The target is a DsrE family protein from Nitrospira sp. KM1, possibly a single domain of it. The site spanned several strands and the loops beside them, and the binder was an antibody Fv.

Target sequence: MSKKIAVVITEDPTKSHRPVEALRIALGLCAGDHDTSVVLLGKSSVLVGEDIDDVVDVDILEKCRPSLARLGVPFFVESGSETLRLQNRFLVTGKDPLEIRTFLASVDQAIIFS

Starting Fv: VH: QVQLVQSGAEVKKPGSSVKVSCKASGGSVKHLAISWVRQAPGQGLEWMGSIIIRFGSTNYAQKFQGRVTITADESTSTAYMELSSLRSEDTAVYYCARLFGQYLDHWGQGTLVTVSS VL: DIQMTQSPSSVSASVGDRVTITCRASQGIGKFLNWYQQKPGKAPKLLIYAADELESGVPSRFSGSGSGTDFTLTISSLQPEDFATYYCQQSYGGITFGQGTKVEIK

Predicted starting complex, target first:
Amino acid sequence: MSKKIAVVITEDPTKSHRPVEALRIALGLCAGDHDTSVVLLGKSSVLVGEDIDDVVDVDILEKCRPSLARLGVPFFVESGSETLRLQNRFLVTGKDPLEIRTFLASVDQAIIFS
Amino acid sequence: QVQLVQSGAEVKKPGSSVKVSCKASGGSVKHLAISWVRQAPGQGLEWMGSIIIRFGSTNYAQKFQGRVTITADESTSTAYMELSSLRSEDTAVYYCARLFGQYLDHWGQGTLVTVSS
Amino acid sequence: DIQMTQSPSSVSASVGDRVTITCRASQGIGKFLNWYQQKPGKAPKLLIYAADELESGVPSRFSGSGSGTDFTLTISSLQPEDFATYYCQQSYGGITFGQGTKVEIK
């Protein structure tokens, strides 16, 4: 039975390896037949952006991104972050703080990487 | 390959509401996102809003905020668009389309909604 | 809102002609620009995404270019089945379409 899972990423991907690790885990959860979404808080929206040269473990990120896009994984970002240089192939929706809280309460599990 | 089939044409009076359905089948429906786009006769395309069916997450164009409600039935992979307080200028063909990333790669056949007295 | 302005509004052309349609955004949108073809009585069909990426199954005579505010759709050698209306669409901030460009037989 598939579960609705939200992977929440809060750290700056240019300063920690954990954001890229979280995306790899989200991909694994999606491949494992779970309905997986990703919530990108703070500076973590760079993970779906055009400018990733400074991301820690960028080589791993580049391997994960095509599959995340092809699988249609939903990304939720803070309102205003959608003005960043984000890639067209990602399904990205802006949400305010209340909407994010409501969304996280609606899933079966929220896994927070902070 | 996903297919989108919409409900049939409707004739409505001003002040009423209309609810159009869009059923997805085939392809992967796991992370299915559906957008609604309308086209008045002889006019261009106008995006109304989107829903991610499995999560119920919606996003609306500001012009339609408050008049449009987009919902989904996860079990049937069906999205619905309800437009309220209809006026004659709401006469249009209403399309559903799969939103993949930020582009609309598969479209339903369209539903003509006519609003007349 | 980001406005998309297409030109020309219509063009008359013959089979074999090279046709160029432009689309201008009211602000920079990177490559968040898509092109659609619509024939009378039919739903739109995606041709090009990300300004210059050809959708699967779309003939190679279609090409897109541009970044920032100015974008171009080119049909290198017009075929009978290409007489249609063409729309650009931005996805940088929300979704908005250009007003359309009708390509008609001369």

The structures described here were predicted, and every effect on binding was computed from them rather than measured. H: and L: mark the binder's heavy and light chains, numbered sequentially rather than by an antibody scheme; unprefixed residues are the target's. Each candidate was built on the template, the best design up to that point.

The first candidate, H:I52→V, shortened a CDR-H2 side chain that lay against P74, F76 and L91. By prediction, the swap severely compromised binding. No reliable pose emerged, suggesting that this hydrophobic patch needed the full reach of isoleucine.

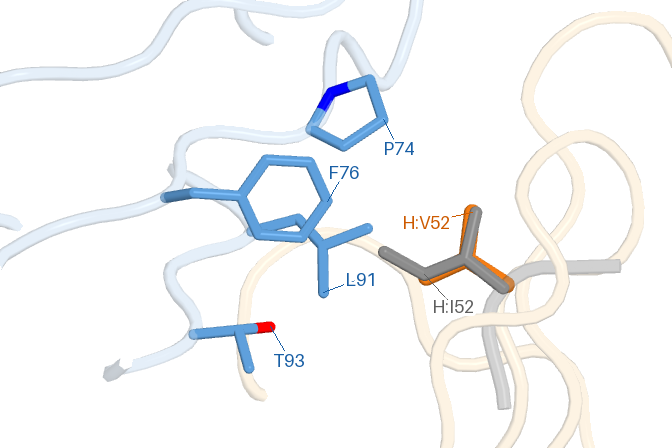
H:I52→V beside P74, F76, L91 and T93, with the old side chain gray, the new one orange and the target's residues blue. Throughout, dashed lines are the polar contacts of just the one model drawn; the description keeps to bonds found in a majority of the models.

L:G30→Y + L:F32→N changed CDR-L1, where the glycine had no steady contact and the phenylalanine rested on L86, Q87 and N88. Predicted affinity increased, and this became the template. L:Y30 packed against E50 and R85, L:N32 grazed L86 and N88, and L:N34 gained a hydrogen bond to N88. More polar surroundings may have suited N88, though the swaps were tested together.

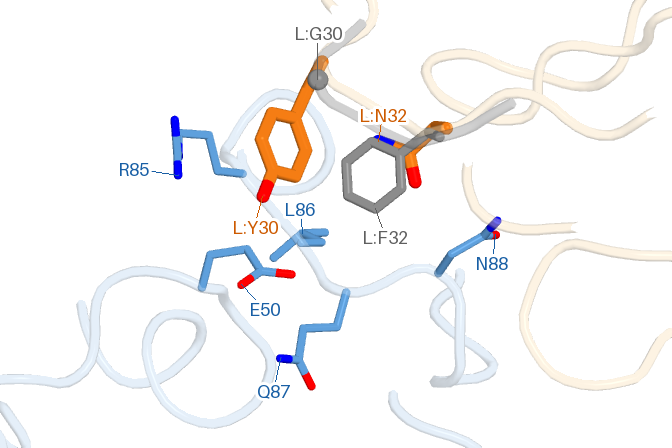
L:G30→Y + L:F32→N with E50, R85, L86, Q87 and N88.

H:R54→Q removed a CDR-H2 arginine that formed a salt bridge with D35 and hydrogen-bonded to S2 and, through its backbone, K4. Modelled binding dropped sharply. The complex could not be placed with confidence, probably because neutral glutamine could not replace the charge pairing.

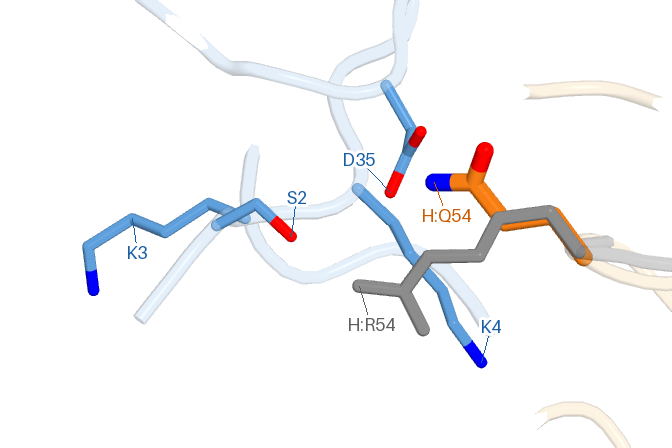
H:R54→Q overlaid on the template's pose, near S2, K3, K4 and D35.

L:N32→L + L:A50→H replaced an asparagine brushing L86 and N88 and a CDR-L2 alanine packed on N88. Predicted binding deteriorated greatly against the template. No dependable pose remained; lost polarity or crowding around N88 could have been responsible.

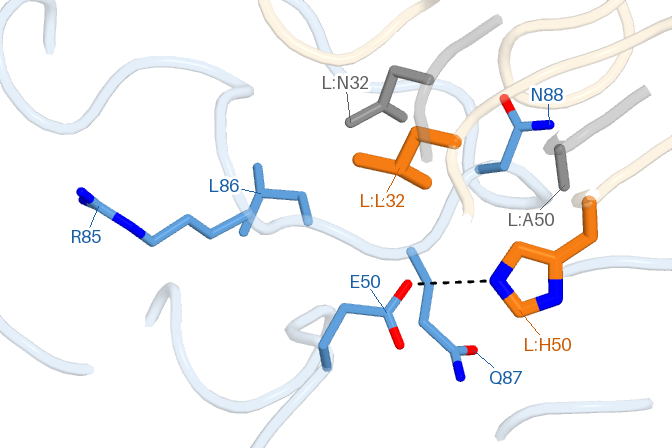
L:N32→L + L:A50→H with E50 and the R85 to N88 stretch.

L:Y30→G + L:I95→W removed the ring lying on E50 and R85 and enlarged a CDR-L3 residue with no steady contact. The pair appeared neutral in the prediction, and the template stayed. Neither new residue engaged the target, while H:F100 picked up A69 and H:F55 lost T36. The tyrosine may therefore have been dispensable, unless the tryptophan masked its loss.

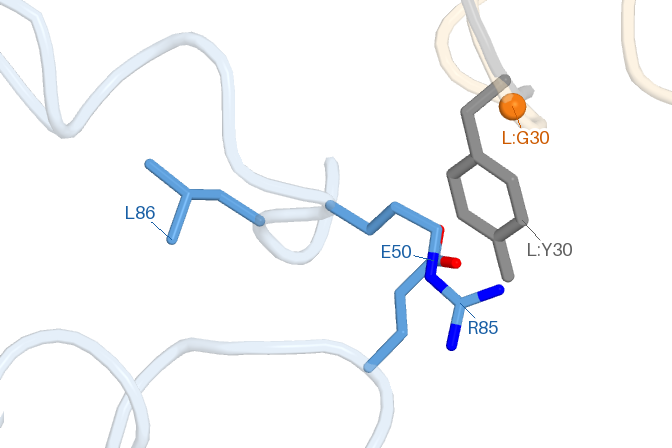
L:Y30→G near E50, R85 and L86.

H:F100→E + H:Y103→N replaced CDR-H3 aromatics that packed on R70 and skimmed N88, respectively. Expected affinity decreased steeply. H:E100 formed a salt bridge with R18 and contacted F113 and S114, H:N103 held nothing steadily, and light-chain hydrogen bonds to N88 and T83 vanished. Such different partners suggested a shifted pose whose new bonds did not repay the losses.

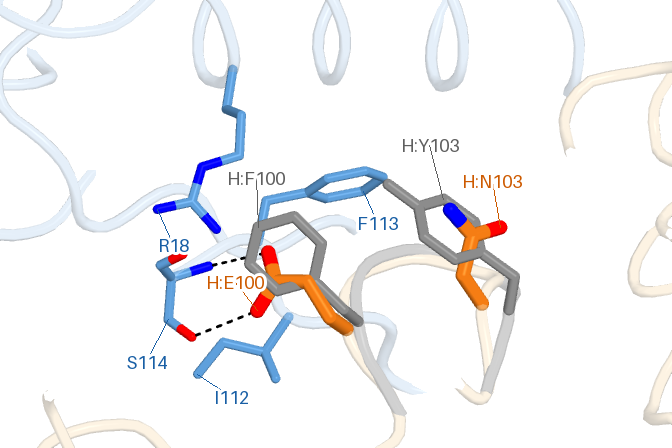
H:F100→E + H:Y103→N near R18, I112, F113 and S114, with the earlier binder overlaid on this candidate's pose.

H:A33→Y put a large ring in CDR-H1 where alanine just reached L91. Computed binding fell heavily. There was no convincing pose, most likely because the ring lacked room.

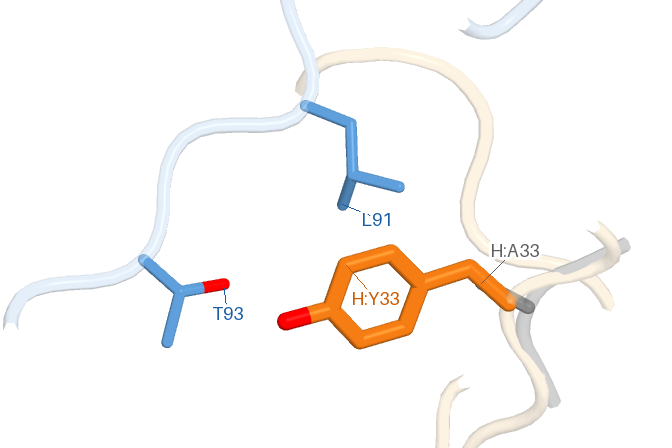
H:A33→Y overlaid on the template's pose, beside L91 and T93.

L:N34→L exchanged an amide hydrogen-bonded to N88 for a hydrocarbon of similar size. Modelled binding was worse than the template's. The leucine made no steady contact, L:A50 came off N88 and L:Y30 off E50, so a nonpolar group here seemed to unsettle its neighbours.

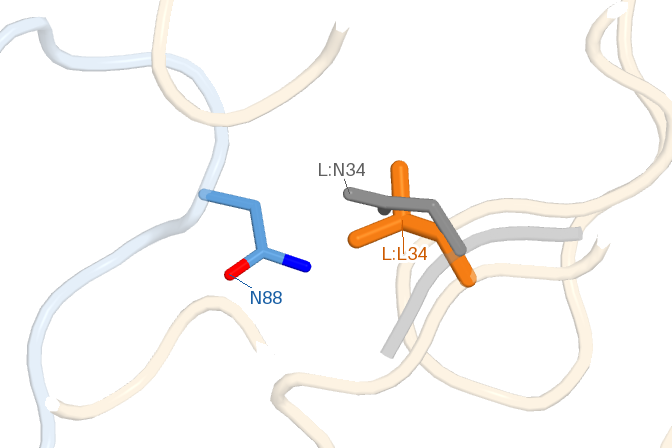
L:N34→L near N88.

H:H31→F replaced a CDR-H1 histidine that hydrogen-bonded to the backbones of T36 and L71 and packed along G72, V73 and P74. The swap appeared to leave predicted binding unchanged and was not kept. Phenylalanine retained that packing and added C30, D35 and T36, while H:K30 gained a salt bridge to D35 and H:R54 lost its bond to K4. Broader packing plausibly offset the missing hydrogen bonds.

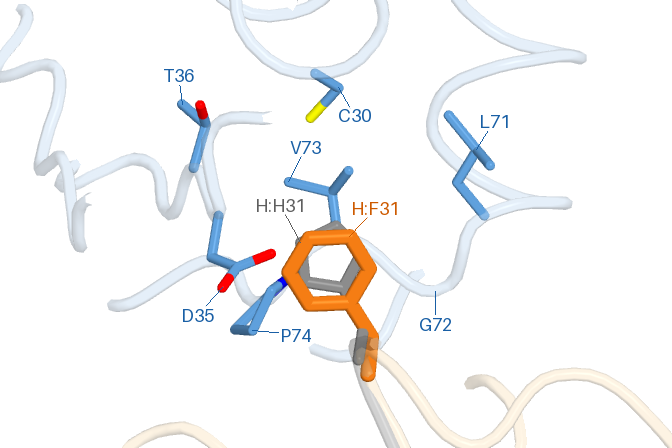
H:H31→F among C30, D35, T36 and L71 to P74.

L:S91→N enlarged a CDR-L3 serine in marginal contact with N88. Affinity was expected to decrease. The asparagine did hydrogen-bond to N88, but L:A50 lost that residue and L:Y92 lost T83, suggesting that making room for the new bond disturbed the surrounding fit.

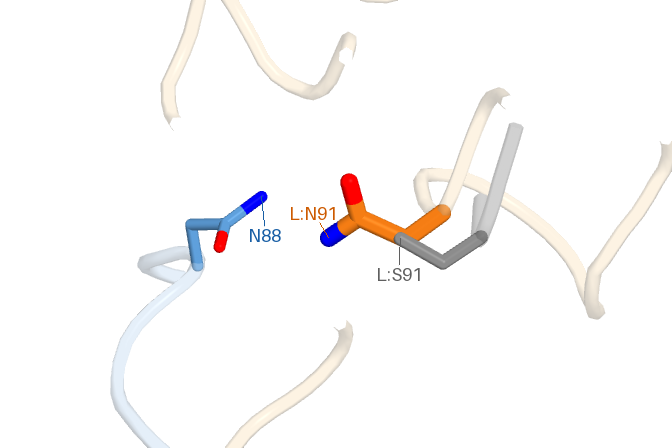
L:S91→N beside N88.

H:I52→R returned to the isoleucine on P74, F76 and L91. Predicted binding dropped drastically. No trustworthy pose was found, as might follow from forcing a long, charged side chain into a greasy patch. Together with valine, this pointed to requirements for both shape and hydrophobicity.

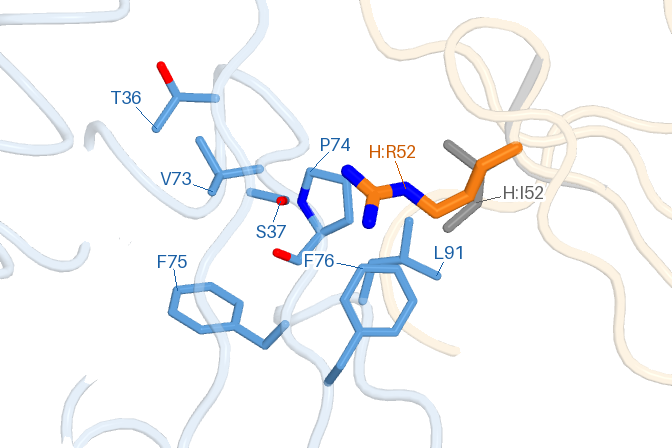
H:I52→R overlaid on the template's pose, near T36, S37, V73 to F76 and L91.

L:Y92→A trimmed a CDR-L3 tyrosine that packed on T83 and hydrogen-bonded to its backbone. Computed binding improved, giving a new template. Alanine only brushed L84, and the bond from L:N34 to N88 disappeared, so that bond was apparently not essential in itself. The contacts did not explain the gain.

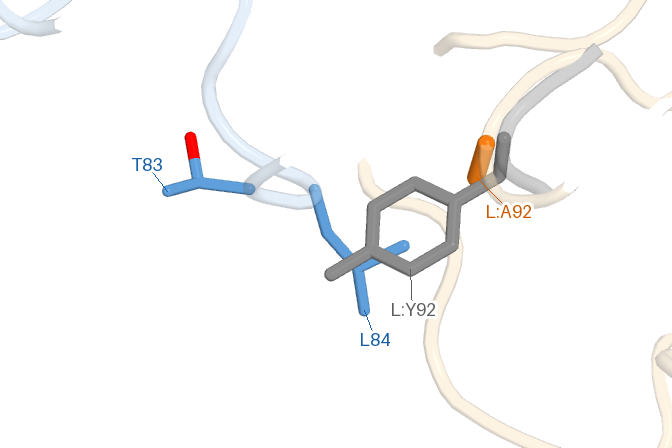
L:Y92→A beside T83 and L84.

H:K30→R + H:Q102→R changed a CDR-H1 lysine bonded to the backbones of C30 and H34, and a CDR-H3 glutamine that lay on N88 and bonded to the backbones of N88 and F90. The pair appeared to boost modelled binding and was carried forward. H:R30 formed salt bridges with D33 and D35, while H:R102 held on to N88 and reached the backbone of E82. L:N32 and L:A50 also gained hydrogen bonds to L86 and N88, respectively. Arginine's broad charged tip suits both carboxylates and backbone carbonyls, but neither swap could be credited alone.

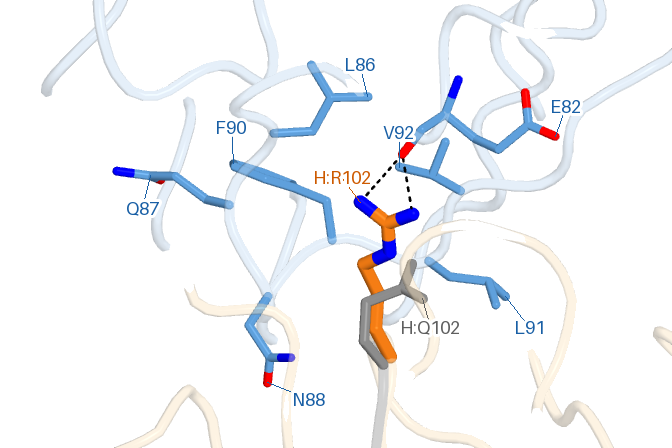
H:Q102→R with E82, L86 to N88 and F90 to V92.

H:F55→H + H:G101→K altered a CDR-H2 ring nestled among K4, D35, T36, S37, P74, F103 and V107, and a CDR-H3 glycine skirting N88 to L91. Expected affinity decreased greatly. The pose became uncertain; a more polar ring in the pocket, a bulky lysine against the loop, or both might explain it.

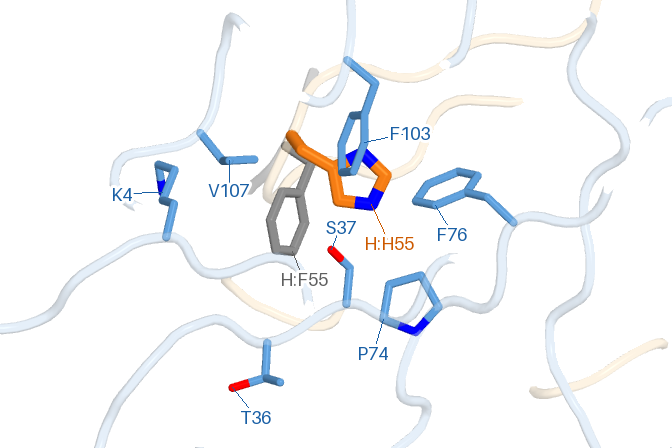
H:F55→H overlaid on the template's pose, among K4, T36, S37, P74, F76, F103 and V107.

H:G101→N + L:Y30→H changed the same glycine and the tyrosine, which now bonded to E50 and packed on E50, R85 and L86. Predicted binding fell a long way. No reliable pose formed. Since removing the tyrosine had been tolerated in an earlier pair, the glycine swap was the likelier cause, though it was never isolated.

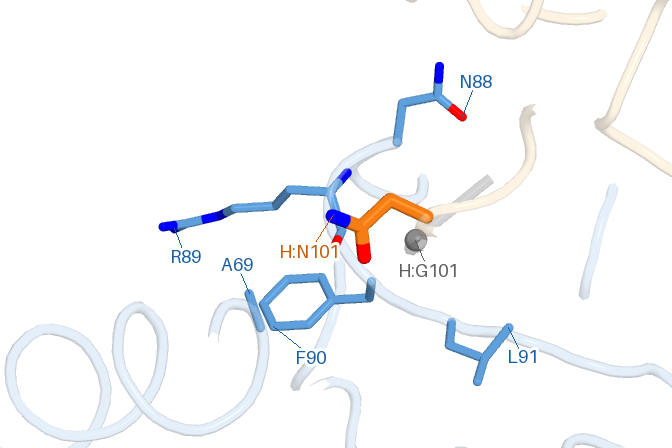
H:G101→N near A69 and N88 to L91.

H:A33→S + H:F55→Y added hydroxyls to the alanine grazing L91 and the ring in the pocket by P74, F103 and V107. Modelled binding deteriorated relative to the template. Serine still grazed L91. Tyrosine kept K4, S37 and F103 and bonded to the backbone of D35, but lost T36, P74 and V107. Its hydroxyl may have displaced the ring, although serine could have contributed.

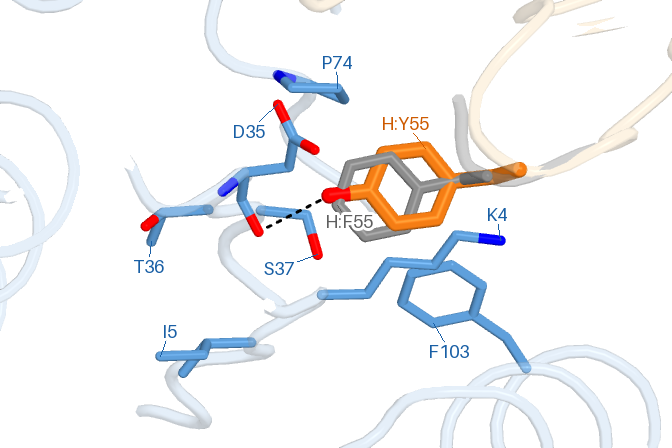
H:F55→Y among K4, I5, D35, T36, S37, P74 and F103.

The best design carried L:G30→Y + L:F32→N + L:Y92→A + H:K30→R + H:Q102→R. It had a confidently modelled interface and was predicted to bind far better than the start.

Final Fv: VH: QVQLVQSGAEVKKPGSSVKVSCKASGGSVRHLAISWVRQAPGQGLEWMGSIIIRFGSTNYAQKFQGRVTITADESTSTAYMELSSLRSEDTAVYYCARLFGRYLDHWGQGTLVTVSS VL: DIQMTQSPSSVSASVGDRVTITCRASQGIYKNLNWYQQKPGKAPKLLIYAADELESGVPSRFSGSGSGTDFTLTISSLQPEDFATYYCQQSAGGITFGQGTKVEIK

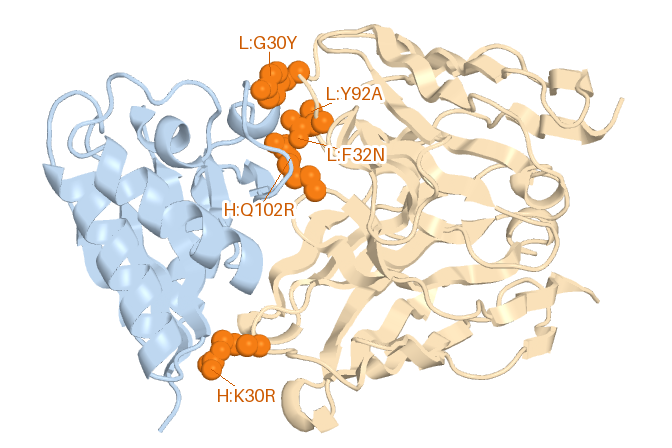
The final complex, with the target pale blue, the binder pale orange and side chains that differ from the start as orange spheres.

For this target, the predictions favored a closely fitted hydrophobic centre: isoleucine at H:52 on P74, F76 and L91, and, on evidence from paired swaps, phenylalanines at H:55 by F103 and V107 and at H:100 on R70. Beside the acidic D33 and D35 they favored positive charge, with arginine at H:54 and probably H:30. H:31 accepted either histidine or phenylalanine.

Around the N88 loop, the preferred arrangement combined asparagines at L:32 and L:34, arginine at H:102, and small residues at L:50, L:91 and L:92. The predictions argued against bulk at H:33, probably any side chain at H:101, shortening or charging H:52, and new hydrogen bonds bought at the expense of existing packing.